Designing a minibinder against U2 small nuclear ribonucleoprotein A'

The target was U2 small nuclear ribonucleoprotein A', a leucine-rich repeat protein of the spliceosome. The binder was a helical protein of 93 residues.

Target sequence: MKLTVDLINDSITHINPLKDRELVLRNLKIPAIENLGGTKDLNDTIDFTNNDLRVLGNFPRLNRLKHLLLANNRISKIELGLGPVLPELETIVLTNNSIEELSDIEPLSSLNKLYHLVLLDNPVTKKEHYRLYVIYKLPTLRVLDYNKIKQKERDEAHTLFQSTDGQDNALAQSITDIKSATFEPGEGVPDS

Starting binder: GKSLVELIIEQVEENKALAGEGDPPPELYDVAIDFLEEPMIDDPDVTKIDLPFIGGYYAEQRREELGLTDEDIFQILSILVDAYEEVAAELAQ

Folding the sequences together gives this model.
């Protein structure tokens, strides 16, 4: 069903055991995030579990929102510009979604307080260098897929993806270019 | 020494043994312990902020298998938070 202001107003809100104000929007067959201005920025957590979302985006400014539960959706795209509108976001759970490419997570780097990310049961987890690439691109992240990120892993990620001058090396650049690559005559120039 | 997760598991077991009418049913304490023993968690140091992750992730994966209602999941999270707070209070003494 469409995510309307009326649906938001009719939905369950409660204080969870962590004293967070939680809006429950699970199991509603919601196809798109929209109209979240109707929450009036009163929620610490929004639970979108078990819907039909395809895009993570289209948020108004929500200064209070810290946790997004998005398990069991069909999200394949994350929009740019999440950080400015979700300045306090600490947690994103994307278990069982459709994120396919490593470069698809890059928009999350605008989230300056992102602490927990779960991408279990997404195609992206099967990509070579998955964990170290996410660690490299998301410097605020401390927990990935329920495993605390250790300093050794962060050091390894920098060794693997960062050149000696502090910029992305050829491997990191090739991953970034995957979404923009096209196969047209005279255009497939290698990145080497 | 014991990890924070091990201390929390022991506290959940103790709280289960003391539970009576008005407390969660015994099987929800066991589910809460299963949350803390989930194999994909390889660092047993747990903080209060990590508990919604553990509860939410495990509950969604196991909801249909275990027949958990929204109230059951709320109570499991409460069991975990209560045990965490009791352990944290003991460590501060």
């Amino acid at each position: 069903m469409k995510l309307t202001v009326d649906l938001i107003n009719d939905s369950i809100t409660h204080i969870n055991p962590l004293k967070d104000r939680e809006l429950v929007l699970r199991n509603l067959k919601i196809p798109a995030i929209e109209n979240l201005g109707g929450t009036k920025d009163l929620n610490d957590t929004i639970d979108f579990t078990n819907n039909d979302l395809r895009v993570l985006g289209n948020f108004p400014r929500l200064n209070r929102l810290k946790h997004l539960l998005l398990a069991n959706n069909r999200i394949s795209k994350i929009e740019l510009g999440l950080g400015p509108v979700l300045p306090e976001l600490e947690t994103i759970v994307l278990t069982n979604n459709s994120i396919e490419e490593l470069s698809d997570i890059e928009p999350l780097s605008s989230l300056n307080k992102l602490y927990h990310l779960v991408l279990l049961d997404n195609p992206v987890t099967k990509k070579e260098h998955y964990r170290l690439y996410v660690i490299y691109k998301l410097p605020t992240l401390r927990v990935l897929d329920y495993n605390k990120i250790k300093q050794k892993e962060r050091d390894e990620a920098h060794t693997l993806f960062q050149s000696t001058d502090g910029q992305d090396n050829a491997l990191a650049q090739s991953i970034t270019d995957i979404k923009s690559a096209t196969f047209e005559p005279g255009e497939g120039v290698p990145d080497s | 020494g014991k990890s924070l997760v091990e201390l929390i598991i022991e506290q959940v077991e103790e709280n289960k043994a003391l539970a009576g009418e008005g407390d969660p049913p015994p099987e929800l304490y066991d589910v809460a312990i299963d949350f803390l023993e989930e194999p994909m968690i390889d660092d047993p140091d747990v903080t209060k902020i990590d508990l919604p992750f553990i509860g939410g992730y495990y509950a969604e994966q196991r909801r249909e298998e275990l027949g958990l209602t929204d109230e059951d999941i709320f109570q499991i999270l409460s069991i975990l938070v209560d045990a965490y707070e009791e352990v944290a209070a003991e460590l501060a003494q």

The site on the target combined strand residues, including Asn16, His67, Thr91, Val93 and His116, with loop residues such as Pro17, Leu18, Tyr146 and Lys148. All complexes were modeled, so the structures and binding outcomes are predictions rather than measurements. Each variant was built from, and compared with, the best design so far, called the reference. All substitutions were in the binder.

Variant 1. Y57H/S78W replaced Tyr57 of helix 3, which lay against target Leu120 and Tyr146, and Ser78 of helix 4, which grazed target Pro17. The predicted affinity seemed the same as the reference's, and neither substitution was kept. Trp78 covered target Asn16, Pro17 and Lys19, while His57 only brushed target Asn72 and Thr95. A gain at one position may have offset a loss at the other.

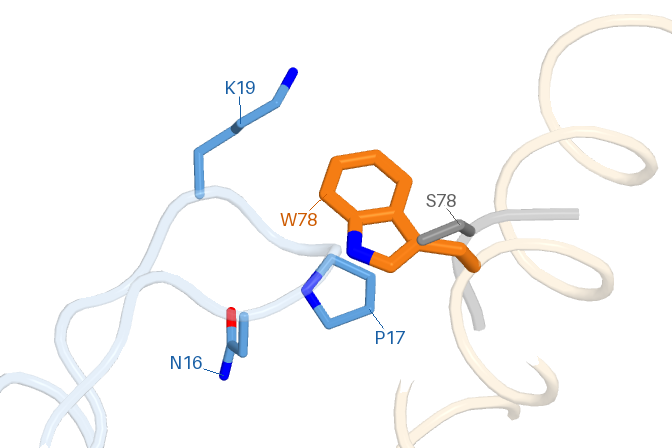
S78W beside target Asn16, Pro17 and Lys19, with the old side chain gray, the new one orange and target residues blue. The close-ups each come from a single predicted structure, whose polar contacts are dashed; only those that persist from model to model count as bonds in the text.

Variant 2. F53S replaced a helix 3 ring that rested on target Thr91, Val93, His116, Val118 and Tyr146. Afterward, the binder was predicted to hold the target more loosely than the reference did, and Phe53 stayed. No reliable binding arrangement emerged. A small, polar serine presumably could not cover the surface that phenylalanine had fitted.

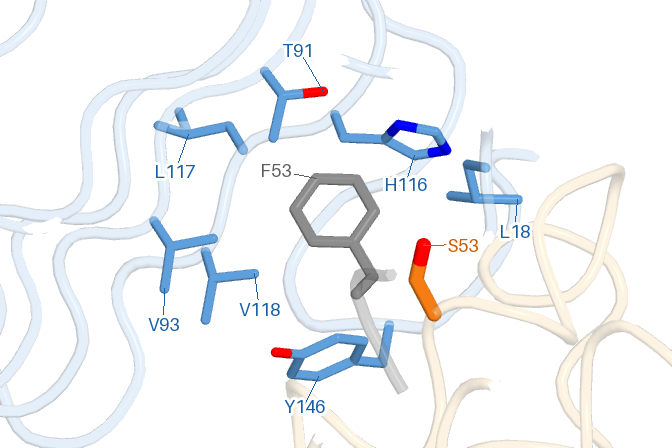
F53S laid onto the earlier pose, near target Thr91, Val93, His116, Val118 and Tyr146.

Variant 3. K48L changed Lys48 of helix 3, which leaned on target Leu18. In terms of predicted binding, this was a step backward, and it was dropped. The binder could not be placed with confidence. Since leucine should suit a nonpolar neighbor, that contact does not explain the loss; lysine's reach or charge may have mattered.

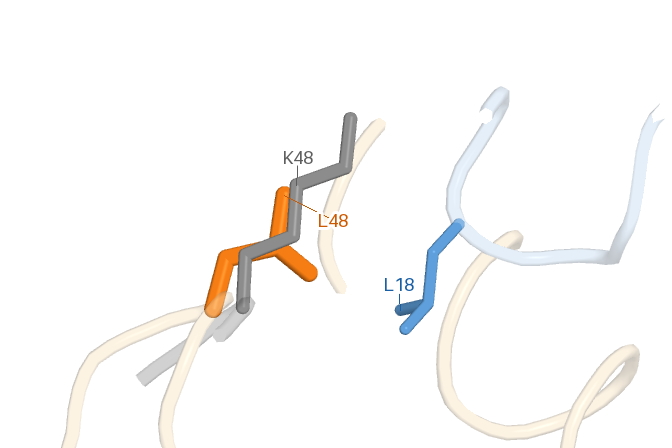
K48L beside target Leu18.

Variant 4. P39V replaced Pro39 of helix 2, which had no steady contact with the target. It gave a greatly improved predicted affinity, and this variant became the reference. Val39 made no lasting contact either, but binder Asp43 gained a salt bridge to target Lys148, and binder Asp50 settled against the same lysine. Proline restricts the backbone and cannot donate a helical hydrogen bond, so removing it may have helped position these acidic residues.

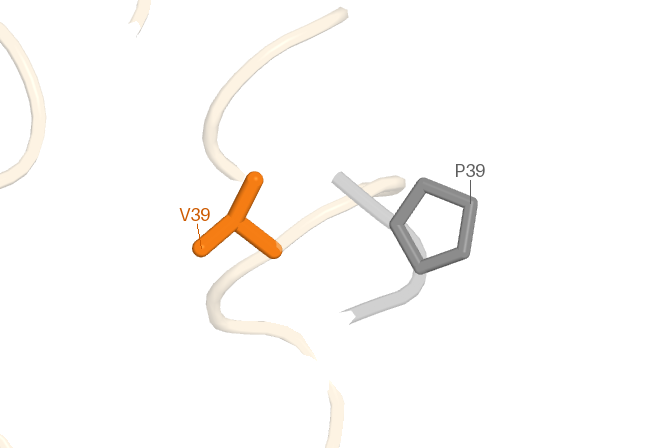
P39V, with the old binder laid onto the new pose and no target residue close enough to draw.

Variant 5. I54V/E85I altered Ile54 of helix 3, which touched target Lys148, and Glu85 of helix 4, which formed a salt bridge with target Lys19. In the model, the pair left the binder much worse at binding, and both were discarded. No dependable complex was found. Lost packing, a lost charge pair or both could have been responsible.

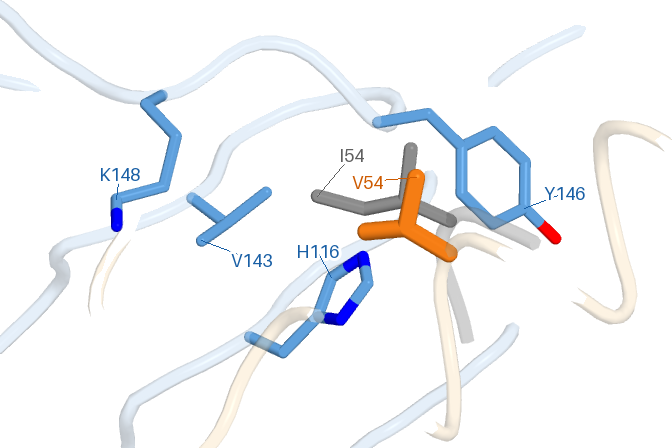
I54V laid onto the earlier pose, near target His116, Val143, Tyr146 and Lys148.

Variant 6. D45Q changed loop residue Asp45, which had a backbone hydrogen bond with target Lys148. I read the prediction as a non-event for binding, and the reference stood. Gln45 kept the bond, as one would expect if it did not depend on the side chain.

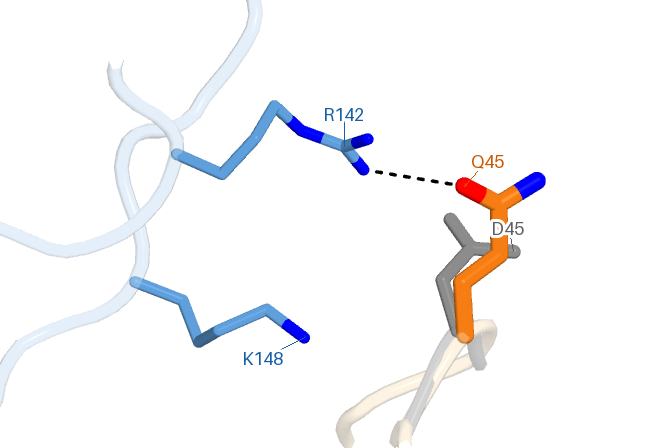
D45Q near target Arg142 and Lys148.

Variant 7. F53W enlarged Phe53, which by then contacted target Leu18, His67, Thr91, Val93 and His116. The predicted affinity fell far below the reference's, so phenylalanine remained. The model settled on no trustworthy placement. Taken with F53S, this suggested a close fit, with serine too small and tryptophan too bulky.

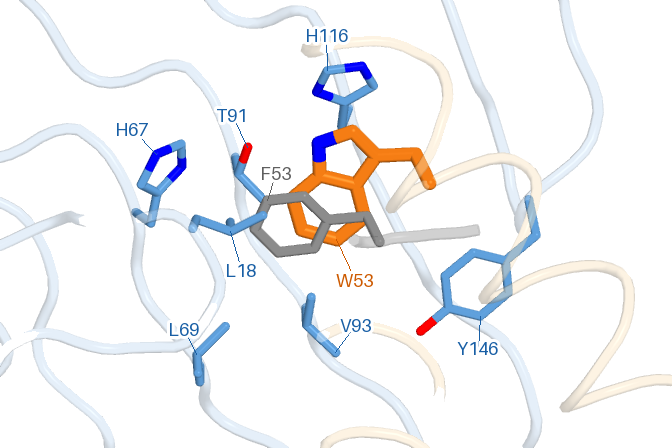
F53W among target Leu18, His67, Thr91, Val93 and His116.

Variant 8. E38D/P52W changed Glu38 of helix 2, which lacked a steady target contact, and Pro52 of helix 3, which touched target Leu18. The binder was then predicted to hold on more tightly, and both substitutions entered the reference. Asp38 still had no regular partner, whereas Trp52 reached target Leu18 and His67. Binder Ile54 gained target Val143, although binder Asp50 lost a hydrogen bond to target Tyr115. Added ring contact or a more regular helix could explain the gain, but a contribution from Asp38 could not be excluded.

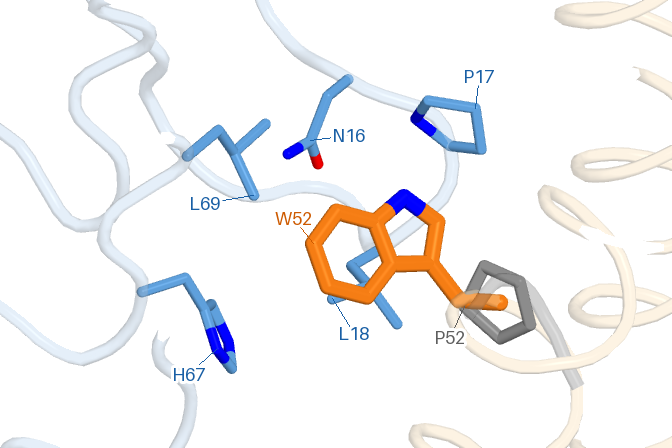
P52W near target Pro17, Leu18 and His67.

Variant 9. F74Y added a hydroxyl to Phe74 of helix 4, which lay against target Asn16 and Pro17. For predicted binding, this was neither a gain nor a loss, and it was not adopted. Tyr74 retained only Pro17. Binder Asp50 regained its bond to target Tyr115, while binder Phe53 lost target His116 and Val118, so the shifts may have balanced out.

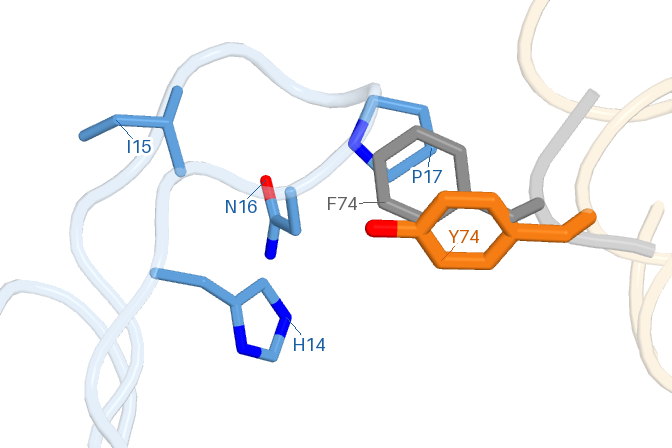
F74Y beside target Asn16 and Pro17.

Variant 10. E13K reversed the charge of Glu13 in helix 1, which had no persistent target contact. The computed affinity was conserved, and the reference was unchanged. Lys13 found no partner either, probably because it lay too far from the interface.

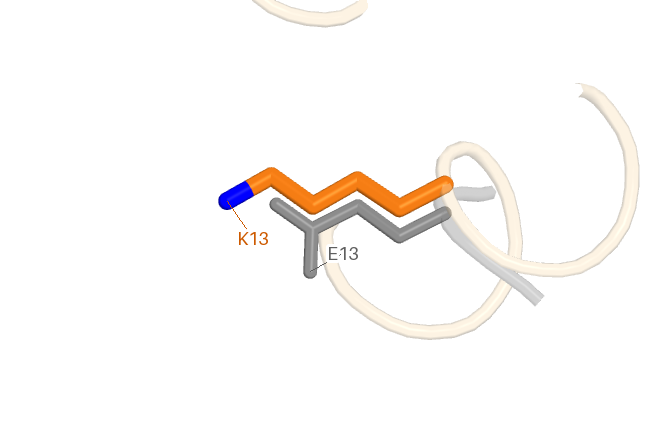
E13K, with no target residue near enough to draw.

Variant 11. I54F put a ring in place of Ile54, which rested on target Val143. In the model, the binder appeared no better or worse at binding, so isoleucine stayed. Phe54 reached target Val143, Tyr146 and Lys148, but binder Asp50 lost packing with Lys148, and binder Phe53 lost target Val93 and Val143. The ring seemed to gain contact at its neighbors' expense.

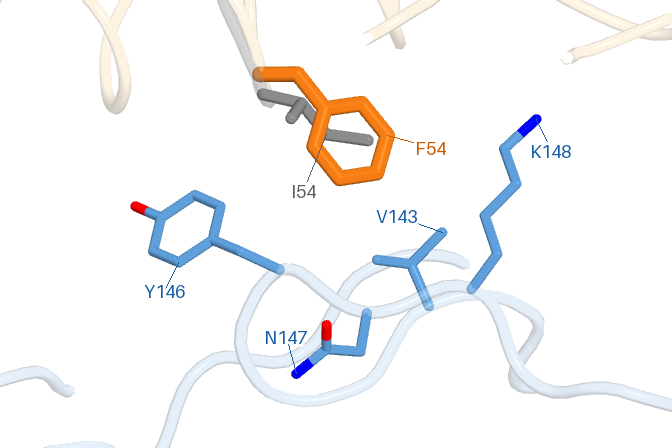
I54F near target Val143, Tyr146 and Lys148.

Variant 12. I49L reshaped Ile49 of helix 3, which sat against target Leu18, His67 and His116. As I see it, the predicted effect on binding was negligible, and the substitution was not retained. Leu49 traded Leu18 for target Tyr115, to which binder Thr47 and Asp50 also made hydrogen bonds. A nonpolar side chain of equal size apparently served equally well.

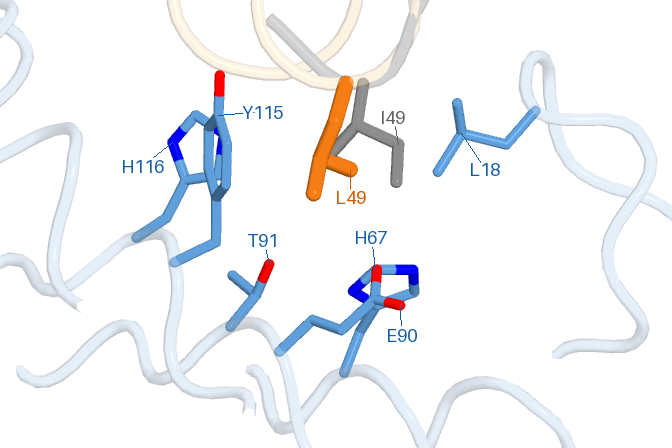
I49L near target Leu18, His67, Tyr115 and His116.

Variant 13. W52H replaced Trp52, which contacted target Leu18 and His67. The predicted affinity was higher than the reference's, and this variant took its place. His52 lay against target Pro17 and Leu18. Binder Asp50 recovered its hydrogen bond to target Tyr115, and binder Phe53 gained target His67 while losing His116, Val118 and Val143. The smaller ring may have given its neighbors room while preserving any benefit of removing proline.

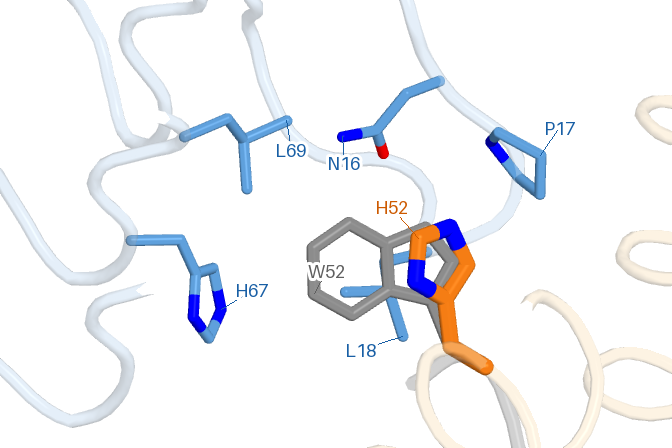
W52H near target Pro17, Leu18 and His67.

Variant 14. I49V/Y57T shortened Ile49, which touched target Leu18, His67 and His116, and Tyr57, which touched target Leu120 and Tyr146. The modeled binder then held on far more loosely than the reference, and the pair was rejected. Val49 kept only His67. Thr57 lost Leu120, though it still contacted Tyr146 and added a hydrogen bond to it. Reduced nonpolar contact was the likely cause, but neither substitution was tested alone.

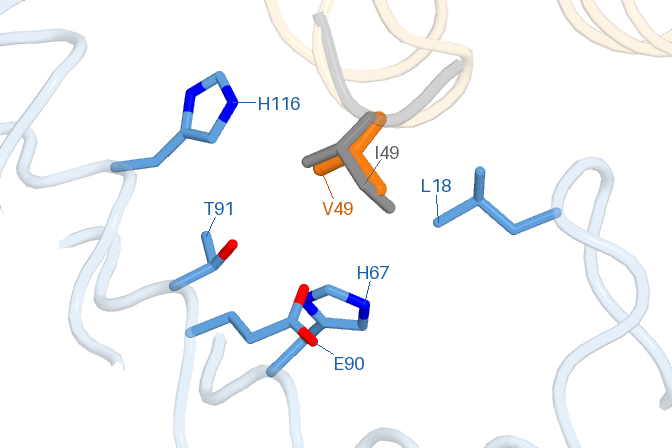
I49V near target Leu18, His67 and His116.

Variant 15. D82S replaced Asp82 of helix 4, which formed a salt bridge with target Lys19. Predicted binding neither advanced nor slipped, and the reference was kept. Ser82 only skimmed the lysine. Binder Ile49 moved from target His67 and His116 to Tyr115, and binder Asp50 lost its bond to His116. The salt bridge probably contributed little, as is common where water competes for charges.

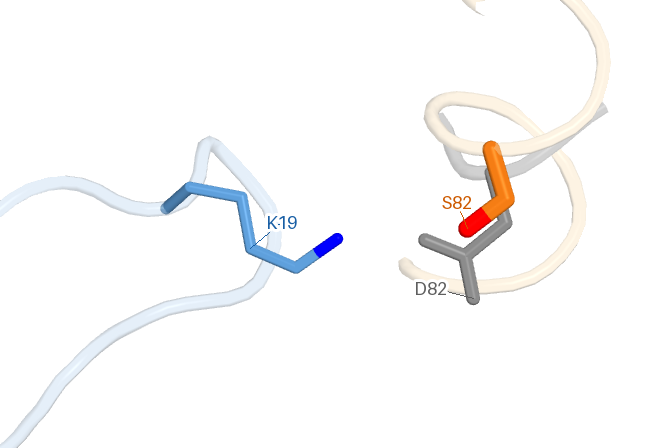
D82S beside target Lys19.

Variant 16. D50T replaced Asp50 of helix 3, which hydrogen-bonded to target Tyr115 and His116 and formed a salt bridge with target Lys148. It severely compromised the predicted affinity and was not carried forward. The binder shifted, Thr50 only grazed target His116, Val143 and Tyr146, and binder Asp43 lost its own salt bridge to Lys148. Individual Asp50 hydrogen bonds had been lost before without harm, so the carboxylate's combined interactions probably anchored the binder.

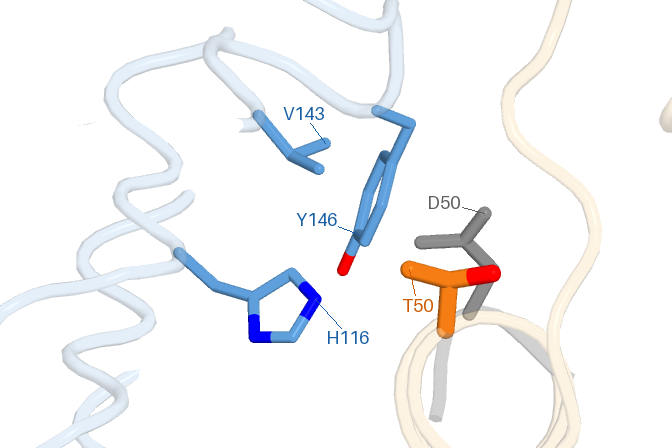
D50T near target His116, Val143 and Tyr146, with the old binder laid onto the new pose.

The best design was variant 13, carrying E38D/P39V/P52H relative to the start. It was predicted to bind far better than the starting binder, with a confidently modeled interface.

Final binder: GKSLVELIIEQVEENKALAGEGDPPPELYDVAIDFLEDVMIDDPDVTKIDLHFIGGYYAEQRREELGLTDEDIFQILSILVDAYEEVAAELAQ

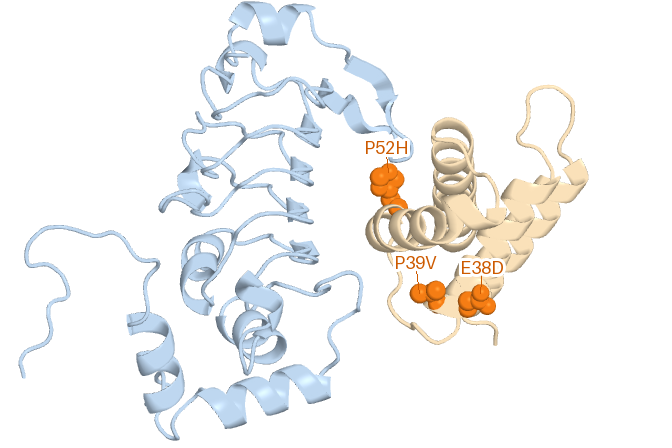
The final complex, with the target pale blue, the binder pale orange and side chains that differ from the start as orange spheres.

For this target, the predictions favored an interface carried by binder helix 3. They favored aspartate at position 50, facing target Tyr115, His116 and Lys148, with binder Asp43 also pairing with that lysine. Position 53 suited phenylalanine, over target His67, Leu69 and Thr91. Position 52 did best with histidine beside target Pro17 and Leu18, and position 48 preferred lysine to leucine. Sizable nonpolar side chains suited position 49 (isoleucine or leucine) and position 54 (isoleucine or phenylalanine), while Tyr57 covered target Leu120 and Tyr146. Away from direct contact, valine was strongly favored over proline at position 39.

The predictions argued against serine or tryptophan at 53, threonine at 50, shortening 49 and 57 together, and combining I54V with E85I. The substitutions tried at binder positions 13, 45, 74 and 82 made little predicted difference.